# A minibinder against archease

The target was archease from a candidate division WOR-3 bacterium, and the starting design was a 73-residue minibinder. All structures and binding changes here were computed from modelled interfaces, not measured.

Target sequence: MQFRIRTSAFSILHSDFCLDPHTLSLCPFIPVRPKPLSPRTPEPLAYRLLEHTSDIRVEIYGTDLKELFANAATCLFDLTLDRKKVRVVRSVPVSLESADLPELFLDWLRELLFLFSAHSLAIRQVEIASVEPTKVQATVFGEEFDAGRHGLKVEVKTPTYHEYRIDTTDEGYQATIVLDV

Starting design: MRDEYRRDMDDFVNDIKRSPRYREYYEVLRRFDRQSNPFDVVLRQLYYKFNYEYGRDISYDDFEDLILDIVRR

Modelled complex:
């Protein structure tokens, strides 16, 4: 068990919706160079925000489970802060075991949010060493959160079970999830 | 109705304390300021997990009262 003890992260009042669909940090466009005249994948982004009442609904994509879990981290931290301002200065190993894939994915999101809130870790990126339906081994990269440089956008608190699902598609995986903010 | 939630909550808290992953959550609930962000995050995460795992619909305020009565007694 790894314990990381840090000063409490500052609290910030969240709004029901503080995402601006015009900011690139909340909807990262991943440059993809598909072959001309080939059918394009319909999903050039790692995730897409869906409409919801006072919370944030997202679709997260991956061609395999490693990419799905990595894109989930990208989604959370693009929502939370200006992820591109986060330097890679520290690494934190993460090892999780859960009952099944849907719960493992939620535990992954919970762990990332816990590292941010309780250990002040702003996350730039992750590397997924291995992932199976019940286990994930990863390394999380970033630095101590600095509100002045990183900013705080939406303070995501937790994933929820509301209409939560992970679907297998022709192109891999799609997770649909509502985030409580 | 409250007795039934109490037994489920006792089981849930025991599972958290025994889990290497969730044991830090127990310490956050026990020791952190209730207005702090880590407390808020942990409480909300456990709220959704509890209602799902036990098939319950306890309100957030009642969940907070009950789990803290167990954790901070």
């Amino acid at each position: 068990m790894q314990f990381r003890i840090r000063t409490s992260a500052f609290s910030i009042l969240h709004s029901d919706f503080c995402l601006d669909p015009h900011t690139l940090s909340l909807c990262p466009f991943i440059p993809v160079r598909p072959k001309p005249l080939s059918p394009r994948t319909p999903e050039p982004l790692a995730y897409r925000l869906l409409e919801h009442t006072s919370d944030i609904r997202v679709e997260i994509y991956g061609t395999d489970l490693k990419e799905l879990f990595a894109n989930a981290a990208t989604c959370l931290f693009d929502l939370t802060l200006d992820r591109k301002k986060v330097r890679v200065v520290r690494s934190v190993p993460v090892s999780l075991e859960s009952a099944d894939l849907p719960e493992l994915f939620l535990d992954w999101l919970r762990e990332l949010l816990f590292l941010f809130s309780a250990h002040s870790l702003a996350i730039r990126q992750v590397e997924i060493a291995s992932v199976e339906p019940t286990k994930v081994q990863a390394t999380v990269f970033g630095e101590e959160f600095d509100a002045g440089r990183h900013g705080l956008k939406v303070e995501v608190k937790t994933p929820t079970y509301h209409e939560y699902r992970i679907d297998t598609t022709d192109e891999g995986y799609q997770a649909t999830i509502v985030l409580d903010v | 109705m409250r007795d039934e939630y109490r037994r489920d909550m006792d089981d849930f808290v025991n599972d958290i304390k025994r889990s290497p992953r969730y044991r830090e959550y127990y310490e956050v609930l026990r020791r952190f300021d209730r207005q702090s962000n880590p407390f808020d995050v942990v409480l909300r995460q456990l709220y959704y997990k509890f209602n799902y795992e036990y098939g319950r619909d306890i309100s957030y305020d009642d969940f907070e009262d009950l789990i803290l009565d167990i954790v901070r007694r």

The binder engaged the target through two helices and a loop. Loop residues R21 and Y22 reached the target's D107, while E24, Y25 and V28 of helix 2 gathered around the target's F114. Helix 3 supplied the rest: D40 and R44 formed salt bridges with the target's K157 and D180, and Y48 and Y52 lay against its Y161.

## 1. P20E

P20E left predicted affinity about the same. Neither proline nor glutamate at this loop position made steady contact with the target, and the starting design remained the running best.

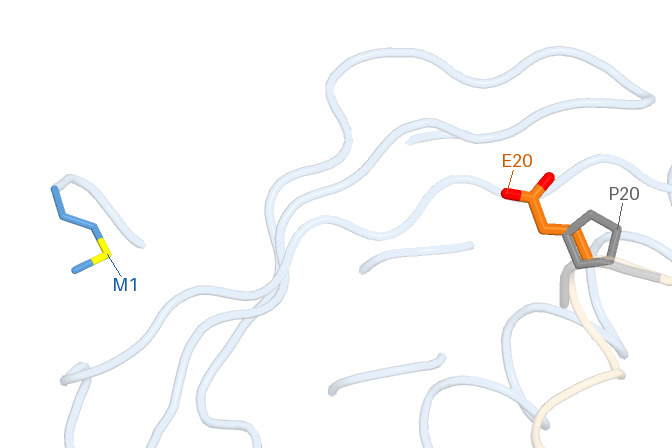
P20E near the target's M1, with the old side chain gray, the new one orange and target residues blue, as in all close-ups. In every panel, a dashed line is a polar contact in that particular model; some don't hold up in repeat predictions, and the text doesn't count them.

## 2. R23K+E24R

With R23K+E24R, predicted affinity rose. Position 23 made no lasting contact before or after. Position 24 stayed against the target's F114 but exchanged a hydrogen bond to H119 for a salt bridge with E111. That charge pairing was a plausible cause, although the mutations were not separated. Both entered the running best.

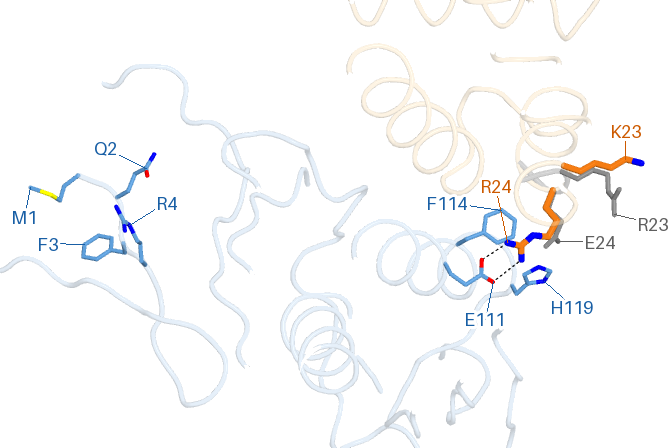
R23K+E24R with target residues including E111, F114 and H119.

## 3. Q45L+K49Y

Predicted affinity fell with Q45L+K49Y. Leucine still touched the target's R110 but lost glutamine's contact with T158 and its hydrogen bond to the K157 backbone. Tyrosine rested on the target's Y161, giving up lysine's salt bridge with E103, and the binder shifted. Either polar loss may have mattered, and the pair was dropped.

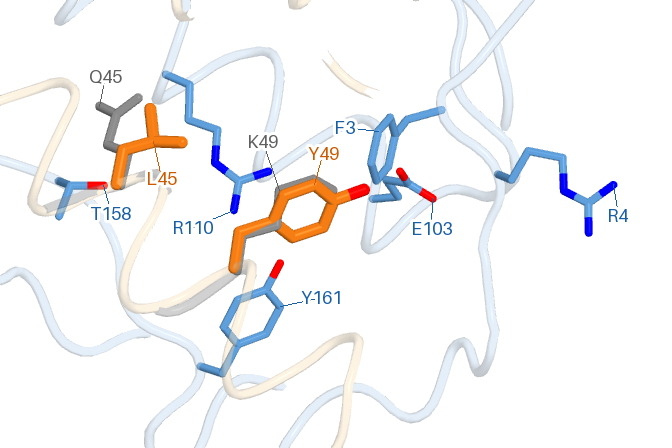
Q45L+K49Y with the target's E103, R110, T158 and Y161, the old binder superimposed on the new pose.

## 4. R21N

R21N raised predicted affinity. Arginine had lain against the target's L96 and formed a salt bridge with D107. Asparagine kept the L96 contact and hydrogen-bonded to both D107 and the E97 backbone, suggesting that a short amide suited this spot better. The binder's Y22 also settled against the target's R110, and R44 gained a hydrogen bond to the target's V181 backbone. This became the running best.

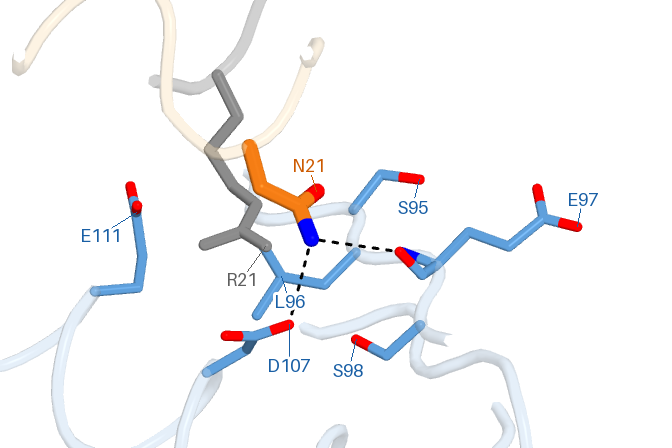
R21N with target residues including L96, E97 and D107.

## 5. V41Q

Predicted affinity was lower with V41Q. Valine in helix 3 had rested on the target's S117; glutamine hydrogen-bonded to it and reached L113 and K157. However, the binder's N21 left the target's L96, and R44 lost its bond to the V181 backbone. Those losses perhaps outweighed the local gains, and valine stayed.

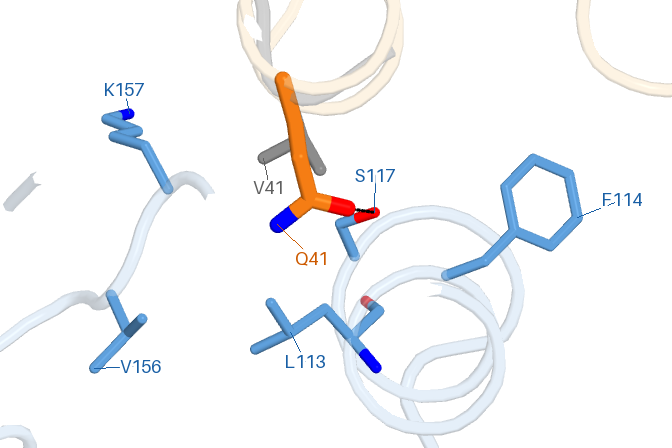
V41Q with target residues including L113, S117 and K157.

## 6. R24D

R24D caused a large fall in predicted affinity and was discarded. Arginine's contacts with the target's E111 and F114 disappeared, and in a shifted pose aspartate paired with the target's R165. The binder's N37 and R44 also lost hydrogen bonds. A short acid was probably a poor match for the acidic E111.

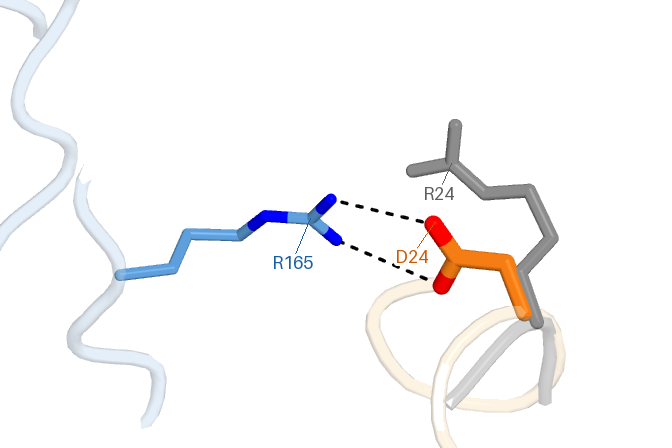
R24D with the target's R165, the old binder superimposed on the new pose.

## 7. V41L

With V41L, predicted affinity held roughly steady. Leucine extended the packing from the target's S117 to L113, F114 and K157. The binder's N37 gained a backbone hydrogen bond to S117 but lost its bonds to the target's E155 and K157, while P38 left S117. Gains and losses apparently cancelled, and the running best stood.

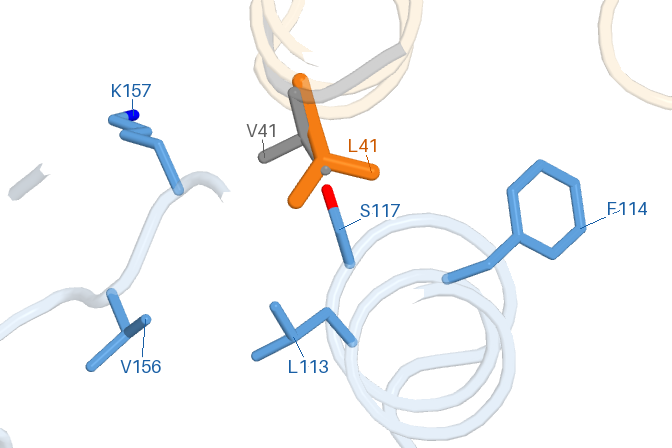
V41L with the target's L113, F114, S117 and K157.

## 8. R44Y

Predicted affinity fell sharply with R44Y. Arginine in helix 3 had touched the target's F3 and K157, formed a salt bridge with D180 and hydrogen-bonded to the V181 backbone. Tyrosine only packed against K157 and T158. A neutral ring evidently could not replace those polar interactions, so arginine was retained.

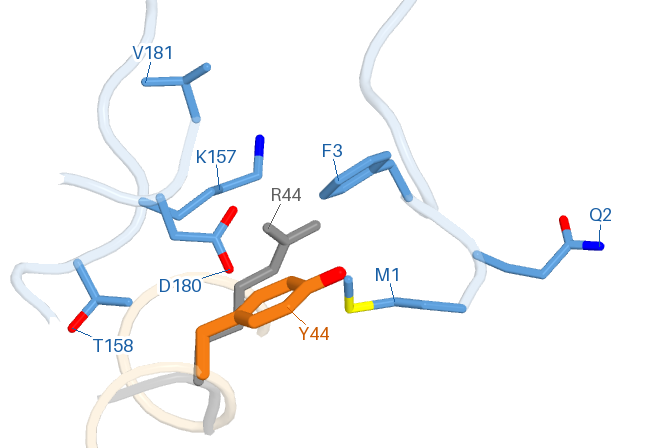
R44Y with target residues including K157, T158, D180 and V181.

## 9. R24Y

R24Y gave much lower predicted affinity and was set aside. Tyrosine preserved contact with the target's F114 but not the salt bridge with E111. The binder's N21 gained a hydrogen bond to the target's S98, while R44 lost its bond to V181. Packing alone seemed insufficient at position 24.

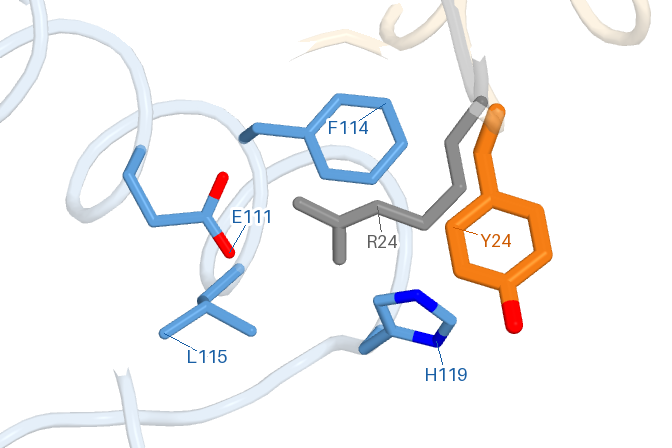
R24Y with target residues including E111 and F114.

## 10. Y22L+R44F

For Y22L+R44F, predicted affinity was far lower. Y22 had packed against and hydrogen-bonded to the target's D107 and R110, whereas leucine only grazed D107. Phenylalanine at 44 kept just the K157 contact. The binder moved, and its N37 and D40 lost their polar links to K157. Losing R44 could explain the fall, leaving the cost of Y22L unknown. Neither mutation was kept.

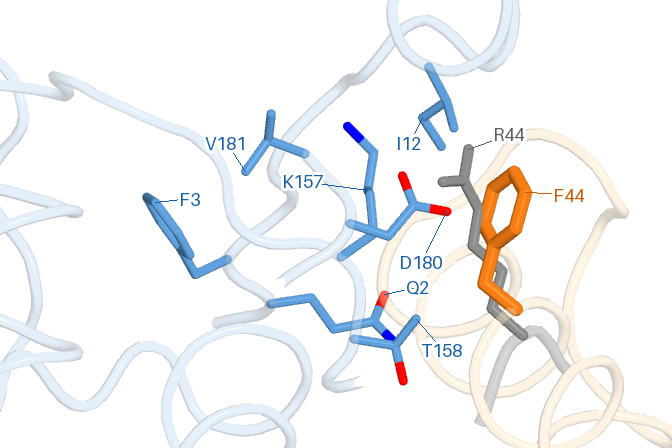
R44F with target residues including K157, D180 and V181.

## 11. Y25F+R44Y

Y25F+R44Y lowered predicted affinity greatly. Phenylalanine at 25 packed on the target's R110 and F114 but lacked the hydroxyl that had bonded to the R110 backbone. Tyrosine at 44 touched only K157, with which the binder's N37 and D40 lost their polar links. Since R44Y alone had been very costly, the discarded pair revealed little about Y25F.

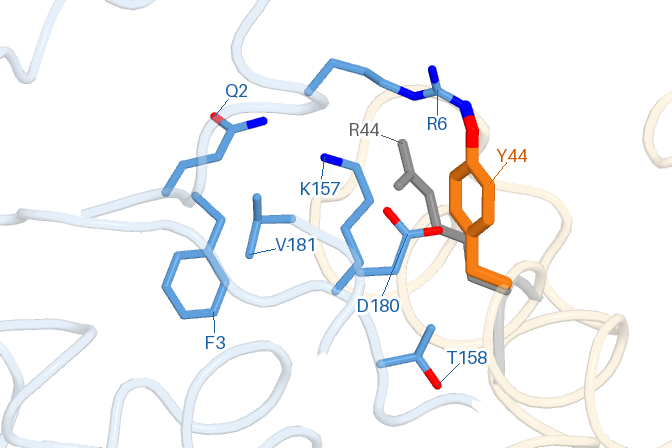
R44Y with target residues including K157, T158 and D180.

## 12. Y25H

Predicted affinity was higher with Y25H. Histidine stayed against the target's F114 and gave up tyrosine's hydrogen bond to the R110 backbone, which the binder's Q45 now bonded to instead. The smaller ring may have made room for that exchange. Y25H joined the running best.

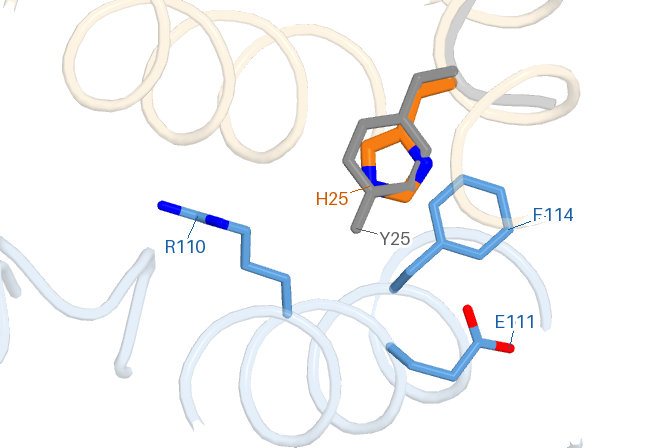
Y25H with the target's R110, E111 and F114.

## 13. Y52H

Y52H made little difference to predicted affinity. Although the pose shifted, histidine lay against the target's Y161 as tyrosine had, so either ring seemed adequate. The running best kept tyrosine.

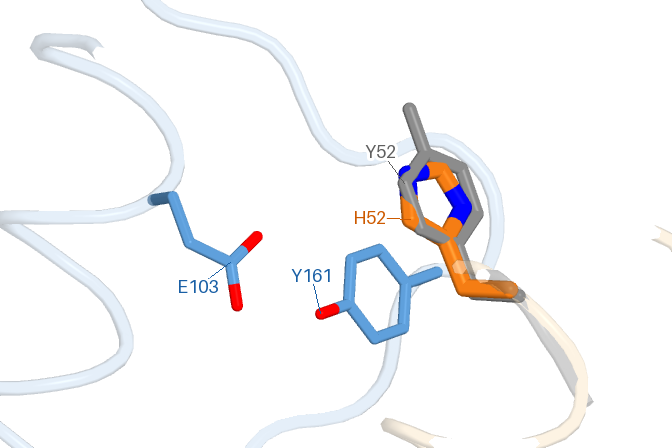
Y52H with the target's E103 and Y161.

## 14. R24I

With R24I, predicted affinity fell steeply, and arginine stayed. The variant could not be placed reliably on the target, so its contacts were uncertain. Isoleucine's inability to form a salt bridge with the target's E111 was a possible reason.

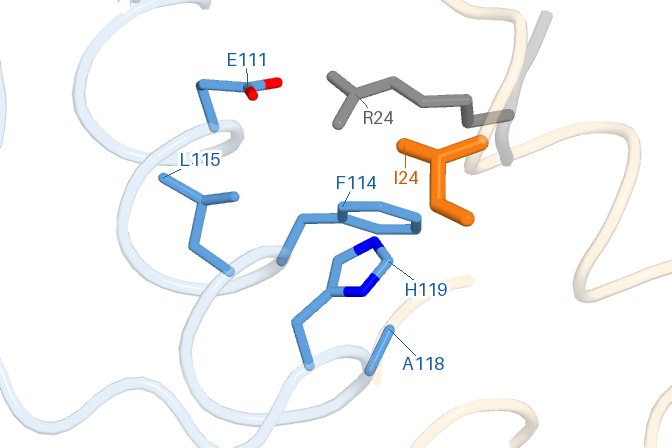
R24I superimposed on the earlier design's pose, with target residues including E111 and F114.

## 15. N21R+R24E

N21R+R24E, which restored two starting residues, made predicted affinity much lower. R21 regained a salt bridge with the target's D107 but lacked asparagine's bond to the E97 backbone. E24 bonded to the target's H119 instead of pairing with E111. The pose shifted, and the binder's Q45 lost its bond to the K157 backbone. Both reversions may have contributed, and neither was kept.

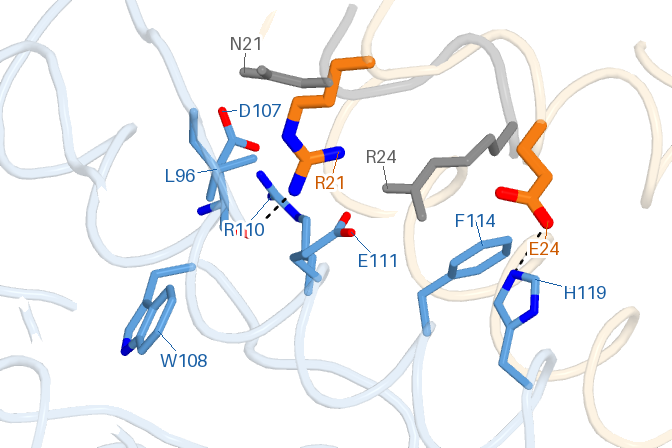
N21R+R24E with target residues including L96, D107, E111, F114 and H119.

## The final design and what the target favors

The best design, number 12, carried R21N+R23K+E24R+Y25H. Its interface was modelled with confidence, and its predicted affinity was far higher than that of the start.

Final design: MRDEYRRDMDDFVNDIKRSPNYKRHYEVLRRFDRQSNPFDVVLRQLYYKFNYEYGRDISYDDFEDLILDIVRR

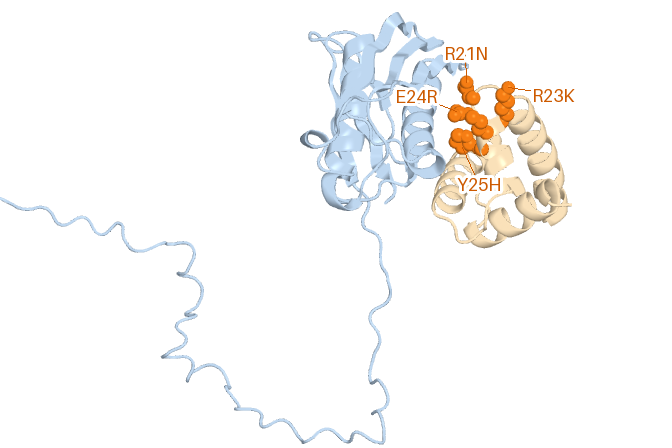
The final complex, with the target pale blue, the binder pale orange and side chains differing from the start as orange spheres.

The predictions most clearly favored two binder arginines: R24, pairing with the target's E111 beside F114, and R44, engaging D180 and the V181 backbone. They also favored a short amide at 21, bonded to the target's D107 and E97 backbone, and histidine over tyrosine at 25, against F114. Y22, Q45 and K49 supplied polar contacts that seemed worth keeping, though each was changed only in a pair.

Binder position 41 tolerated valine or leucine, position 52 tyrosine or histidine, and position 20 proline or glutamate. The changes to avoid, by these predictions, were glutamine at 41, aromatic rings at 44, and acidic or hydrophobic replacements at 24.